Researcher: Which surface of the target does the binder cover? The target is a MobC family plasmid mobilization relaxosome protein from Gluconacetobacter tumulicola, possibly a single domain of it.

Target sequence: MKKGERRTVVTHLRLNPSEMTRIKQAAGSRKVASFLRQAALDVRAGGPHLHDDLVGIRAELRAIGNNLNQIAKRVNQGGDADGIATVTADIGSISKVLNRALARVG

Starting nanobody: DVQLQASGGGSVQAGGSLRLSCVASQNIDDFIFMGWYRQVPGSQRERVALIGIYSINYAGSVEGRFTISRDNAKNSIYLQMNNLKPEDSAVYYCRALDYDGYWGQGTQVTVSS

In silico complex, binder last:
């Protein structure tokens, strides 16, 4: 907690028993109030899995780069550009996932 | 409304093997990734392995011991876990990512020393 930023505002949340059970399970050993505050503040930061999603996206982009290099070599040697449409579609799909991740970091 | 069904957990002695399975309710070709995460009580879920369209990646602690694979015909991914250690004990979760992220129910893995 930053120096000079005291928590002086109170709000109330009503939960049924099944909601409280699920929240306690998600919080683990953390206090429920601390978990809820952190979860709400983290929503725009992309949540706890953003780093691992970005690791996966990076790996896919590296593999795409290697495939494009192989296609370019084949074309430079007089061959065809087979595979380019598939790679283009996959870049589009990955771009949508990345744009969603960026929207979380607002 | 994607459903992911994980199975294959259990108890083994250190050095043993287990194979986890995760079956998706839709064609897994639609996902950018699928993968396995694990969670010890009191900690965040941590990545174990991801399998994408073009790539596979592992957490360093499991590389060389675990193998992730995919069977598109069965809409399934698998995690072969060899040379298991007590620190691999956790609840293992399947994840799939397209535009949204989805989680399966966990399956418990317990490794005795």

Modeller: It covers a mostly helical surface and an adjoining loop. The target presents acidic Asp52, Asp53, Glu60 and Asp90, nonpolar Ile64, Ile94 and Val97, and basic Arg100. Numbering is sequential along each chain, with no antibody scheme. All structures and outcomes here are computed predictions, not measurements.

Researcher: Each round mutates the baseline, the best design so far. What does leucine in place of Phe33 do, in the binder's CDR1?

Modeller: Predicted affinity rises, and this becomes the baseline. Phenylalanine rests against the target's Gly56, while leucine touches Asp53 too. The smaller, branched side chain may fit this helix face better.

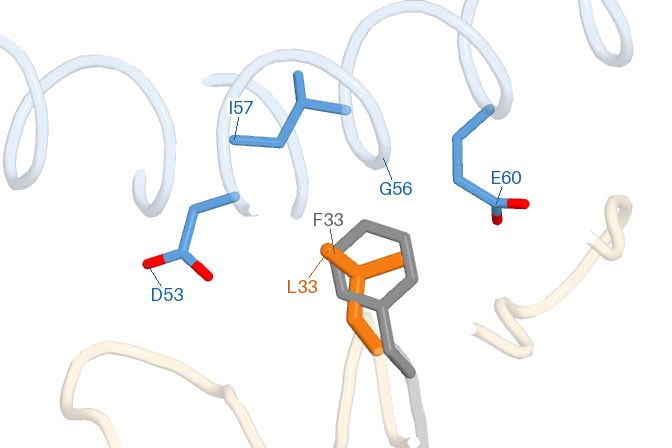
Leucine in place of Phe33 near Asp53, Gly56 and Glu60, with the old side chain gray, the new one orange and target residues blue. Only one of the repeated predictions is pictured each time, with dashes for its possible hydrogen bonds; some don't hold up in repeat predictions, and the text doesn't count them.

Researcher: And leucine in place of Ile53, in CDR2?

Modeller: Predicted affinity holds about level, so Ile53 stays. Both make a backbone hydrogen bond to the target's Glu60. Leucine also reaches its Asp90, but a hydrocarbon probably offers a carboxylate little.

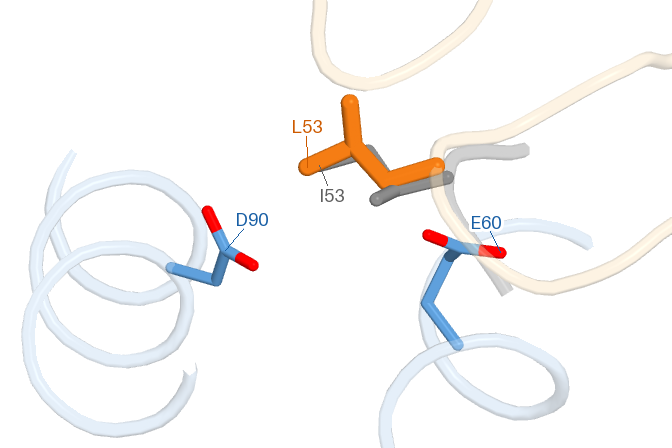
Leucine in place of Ile53, with the target's Glu60 and Asp90.

Researcher: What about proline in place of Leu50, in CDR2, with valine in place of Asp98, in CDR3?

Modeller: The calculation has no real preference, and the baseline stands. Leu50 only grazes the target's Asp52 and Gly56, and proline makes no lasting contact. Either residue at 98 just brushes the target's Val97, so little seems at stake.

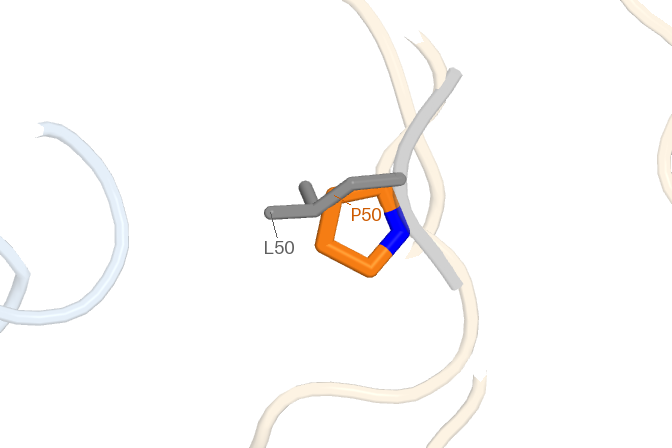
Proline in place of Leu50, with the old binder laid onto the new pose and no target residue close enough to draw.

Researcher: Suppose CDR2 takes phenylalanine in place of Tyr54 and alanine in place of Ser55.

Modeller: The pair is strongly disfavored by the calculation, which finds no reliable binding position. Tyr54 normally lies against the target's Glu60, Ala63, Ile64 and Asp90, hydrogen bonding to Asp90. Ser55 touches Ala59 and hydrogen bonds to Glu60. Both hydroxyls disappear together, so their effects cannot be separated.

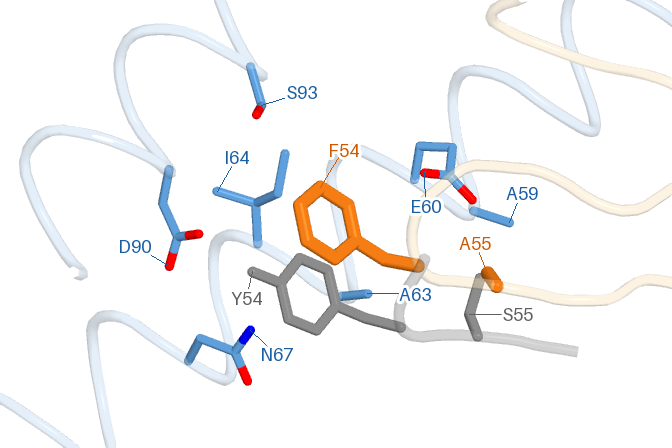
Phenylalanine in place of Tyr54 and alanine in place of Ser55, near the target's Ala59, Glu60, Ile64 and Asp90.

Researcher: And phenylalanine in place of Tyr54 with glutamate in place of Asp98?

Modeller: Predicted affinity falls sharply, again without a dependable pose. The binder keeps Ser55, and position 98 tolerates valine, so suspicion falls on losing the tyrosine's bond to the target's Asp90, though glutamate may contribute.

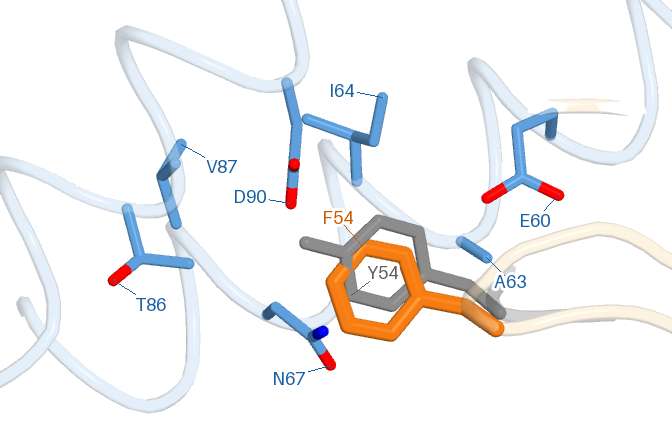
Phenylalanine in place of Tyr54, near the target's Glu60, Ile64 and Asp90.

Researcher: How about aspartate in place of Tyr54, with isoleucine in place of Tyr99 in CDR3?

Modeller: That is far less likely to bind, by the model, and its placement is uncertain. Aspartate would bring negative charge near the target's Glu60 and Asp90. The binder also gives up Tyr99's ring, which lies against the target's Lys96 and Arg100. Either could be costly.

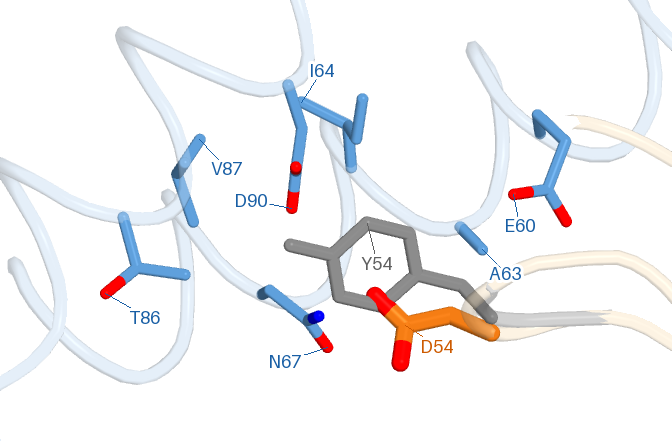
Aspartate in place of Tyr54, laid onto the earlier pose near the target's Glu60, Ile64 and Asp90.

Researcher: Within CDR3, what do glycine in place of Asp98 and phenylalanine in place of Gly101 do?

Modeller: Together they are predicted to boost binding, and both join the baseline. Gly101 has no stable contact, whereas phenylalanine reaches the target's Ala45, Gly46 and Arg104. Position 98 still only skims Val97. Elsewhere, binder Ile32 gains the target's Ile57, and binder Gln44 leaves Pro48. The ring's added surface is a plausible cause, but glycine may help by loosening the loop.

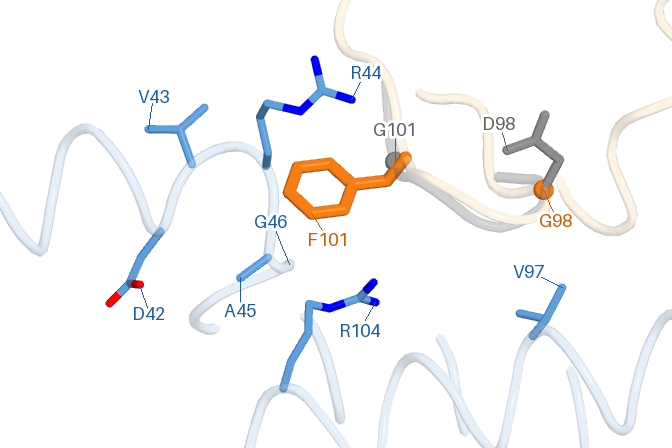
Phenylalanine in place of Gly101 and glycine in place of Asp98, with the target's Ala45, Gly46, Val97 and Arg104.

Researcher: What happens with valine in place of Gly52, in CDR2?

Modeller: Predicted affinity falls steeply, with no trustworthy pose. Glycine makes only glancing contact with the target's Glu60, but a branched side chain may crowd that helix.

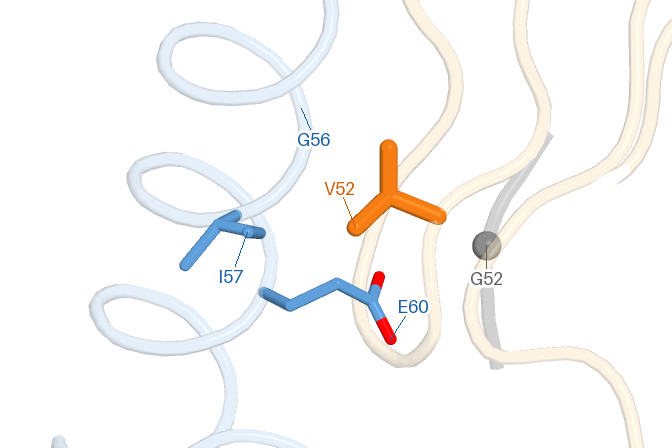
Valine in place of Gly52, laid onto the earlier pose beside the target's Gly56, Ile57 and Glu60.

Researcher: And serine in place of Gly52?

Modeller: It too is heavily disfavored by the calculation, and the binder finds no clear position. Serine is small and polar, so perhaps even a short side chain cannot fit by the target's Glu60, or the loop needs glycine's backbone freedom.

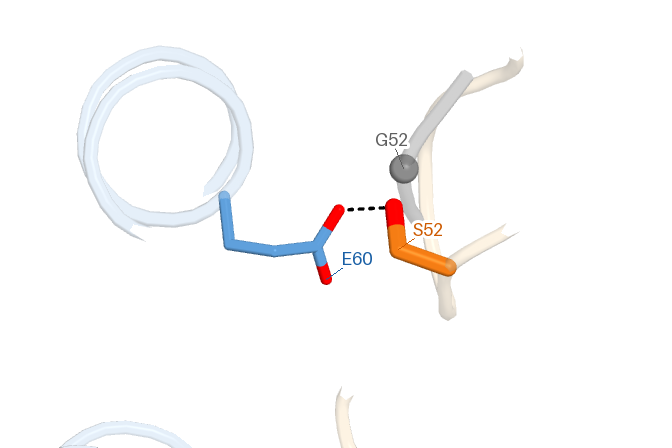
Serine in place of Gly52, beside the target's Glu60.

Researcher: What of tryptophan in place of Ile32, in CDR1, with glutamine in place of Gly52?

Modeller: These are predicted to diminish binding greatly, leaving the pose unresolved. Ile32 sits against the target's nonpolar Ile57, Ile94 and Val97, where tryptophan may be too bulky. Losing Gly52 could explain the whole result, however.

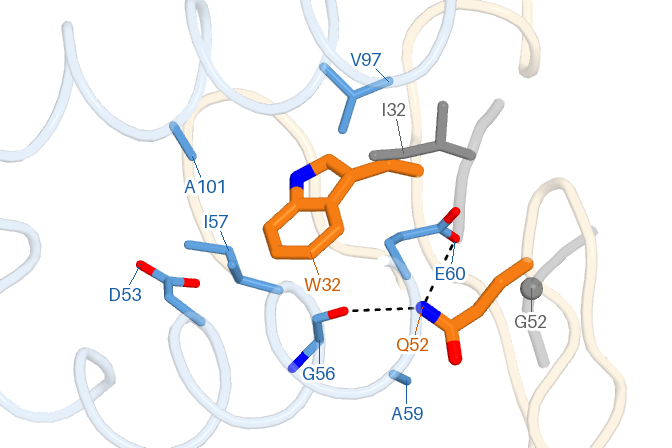
Tryptophan in place of Ile32 and glutamine in place of Gly52, near the target's Ile57, Glu60 and Val97.

Researcher: And leucine in place of Gly52?

Modeller: By the model, it is much less likely to bind, and no convincing pose emerges. Polar and nonpolar replacements fare alike beside the target's Glu60, which suggests a constraint of space or backbone shape. Gly52 stays.

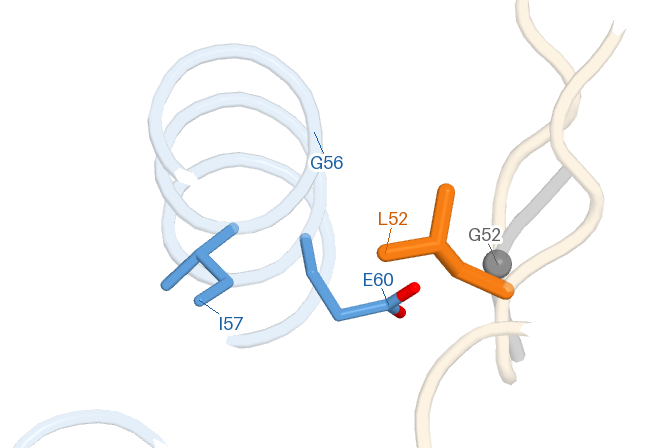
Leucine in place of Gly52, near the target's Gly56, Ile57 and Glu60.

Researcher: What does lysine in place of Asp100 do, in CDR3?

Modeller: Predicted affinity falls a long way. The aspartate forms a salt bridge with the target's Arg100, while lysine loses it and hardly reaches Arg104. A positive charge is probably repelled by these arginines.

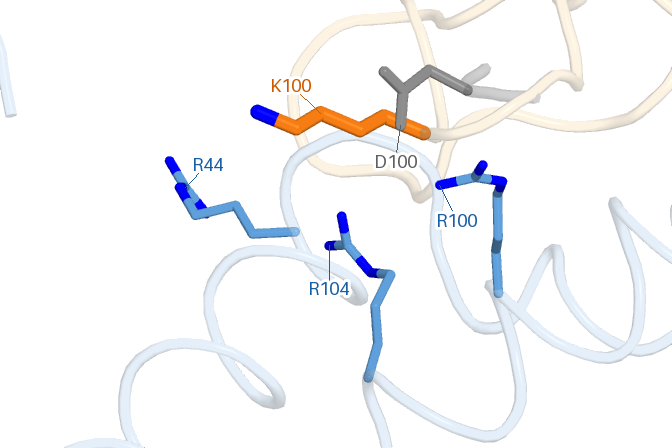
Lysine in place of Asp100, with the target's Arg44, Arg100 and Arg104.

Researcher: Consider histidine in place of Tyr54 with tyrosine in place of Phe101.

Modeller: Predicted binding is essentially unchanged, so neither is kept. Histidine packs less against the target's Asp90 but retains the hydrogen bond to it, along with contacts to Glu60, Ala63 and Ile64. Tyr101 stays on the target's Arg104, exchanging Ala45 and Gly46 for Pro48 and a hydrogen bond to Asp42. Both rings seem workable, though opposing effects could cancel.

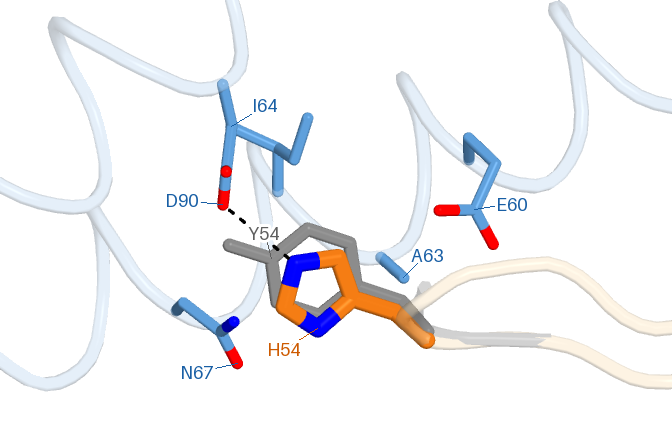
Histidine in place of Tyr54, with the old binder laid onto the new pose near the target's Glu60, Ile64 and Asp90.

Researcher: And lysine in place of Leu97, in CDR3?

Modeller: That is predicted to diminish binding. Leucine spans the target's Asp53 and Val97, while lysine touches only Asp53 and forms no salt bridge. Binder Leu50 gains the target's Asp52, but Ile32 loses Ile57 and Phe101 loses Arg104. Nonpolar packing appears more useful here than charge.

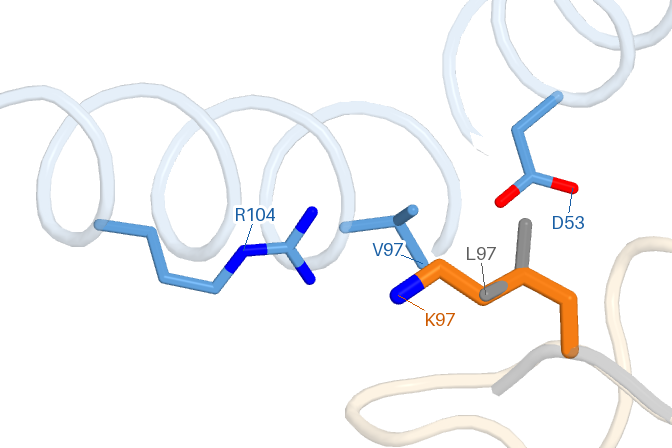
Lysine in place of Leu97, with the old binder laid onto the new pose near the target's Asp53, Val97 and Arg104.

Researcher: How does glutamine in place of Leu33 fare with phenylalanine in place of Tyr54?

Modeller: The calculation strongly disfavors it. Glutamine merely brushes the target's Asp53 and Gly56, where leucine packs. Phenylalanine keeps Glu60, Ala63 and Ile64 but loses Asp90. Binder Arg47 also loses its salt bridge to the target's Asp52, and Ser55 leaves Ala59. The missing hydroxyl remains a suspect, though Phe54 never appears alone.

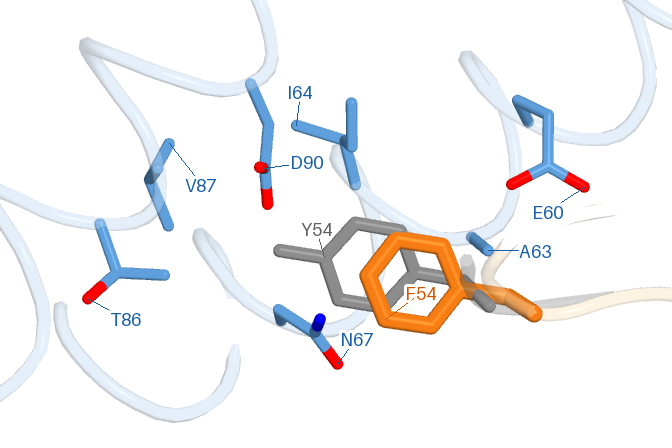
Phenylalanine in place of Tyr54, beside the target's Glu60, Ala63, Ile64 and Asp90.

Researcher: And asparagine in place of Ile53 with serine in place of Phe101?

Modeller: Predicted affinity falls. Asparagine preserves the backbone bond to the target's Glu60, but serine gives up the ring's contacts with Ala45, Gly46 and Arg104. Binder Leu33 also loses the target's Asp53, while Ile32 gains Ser93. The lost ring is the likelier cause.

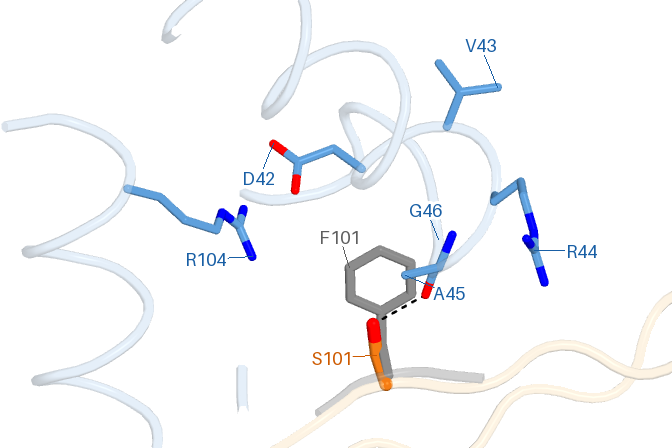
Serine in place of Phe101, near the target's Ala45, Gly46 and Arg104.

Researcher: What about lysine in place of Ile53 and isoleucine in place of Asn57, both in CDR2?

Modeller: The pair is favored by the calculation and becomes the baseline. Lysine keeps the backbone bond to the target's Glu60 and adds a salt bridge to Asp90. Asn57 only skims the target's Val55 and Gly56, whereas isoleucine packs against Val55 and Ala59. Binder Ile32 gains the target's Ser93, Phe101 reaches Pro48, and Arg95 hydrogen bonds to Pro48's backbone. Both mutations suit their surroundings, so neither earns sole credit.

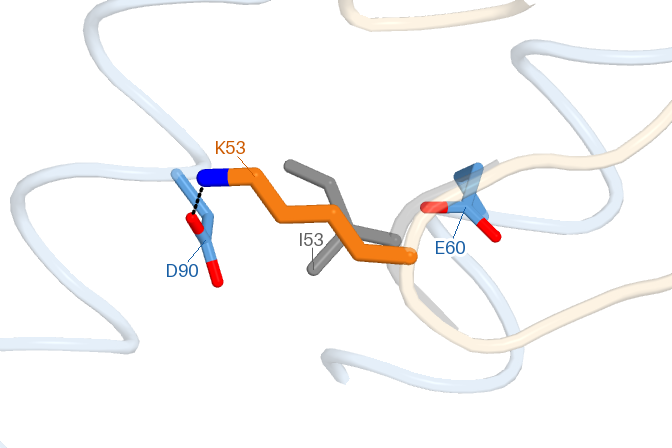
Lysine in place of Ile53, with the target's Glu60 and Asp90.

Researcher: Which design is best overall?

Modeller: That one, carrying Leu33, Lys53, Ile57, Gly98 and Phe101. It is predicted to bind far better than the start, with moderate confidence in the interface.

Final sequence: DVQLQASGGGSVQAGGSLRLSCVASQNIDDFILMGWYRQVPGSQRERVALIGKYSIIYAGSVEGRFTISRDNAKNSIYLQMNNLKPEDSAVYYCRALGYDFYWGQGTQVTVSS

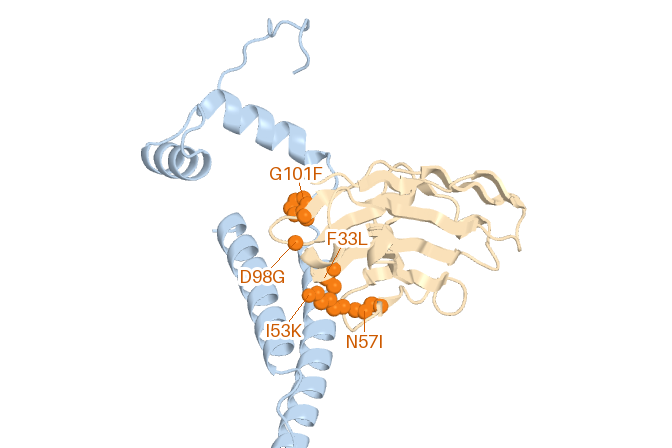
The whole final complex, with the target pale blue, the binder pale orange and side chains that differ from the start as orange spheres.

Researcher: So what does this target want from a binder?

Modeller: The predictions favor matching its charges locally. On the acidic side, binder Arg47, Arg95 and Lys53 pair with the target's Asp52, Asp53 and Asp90 respectively, and Ser55 bonds to Glu60. On the basic side, binder Asp100 meets the target's Arg100 and Arg104.

They also favor aliphatic side chains at binder positions 32, 33, 57 and 97 against the helices, and an aromatic ring at 101 by the target's loop and Arg104. Binder position 54 appears to need a ring that can hydrogen bond to the target's Asp90, as tyrosine and histidine do.

In the binder, the predictions argue against replacing Gly52, putting lysine at 97 or 100, and probably against shrinking residue 101 or removing the hydrogen bond donor from the side chain at 54.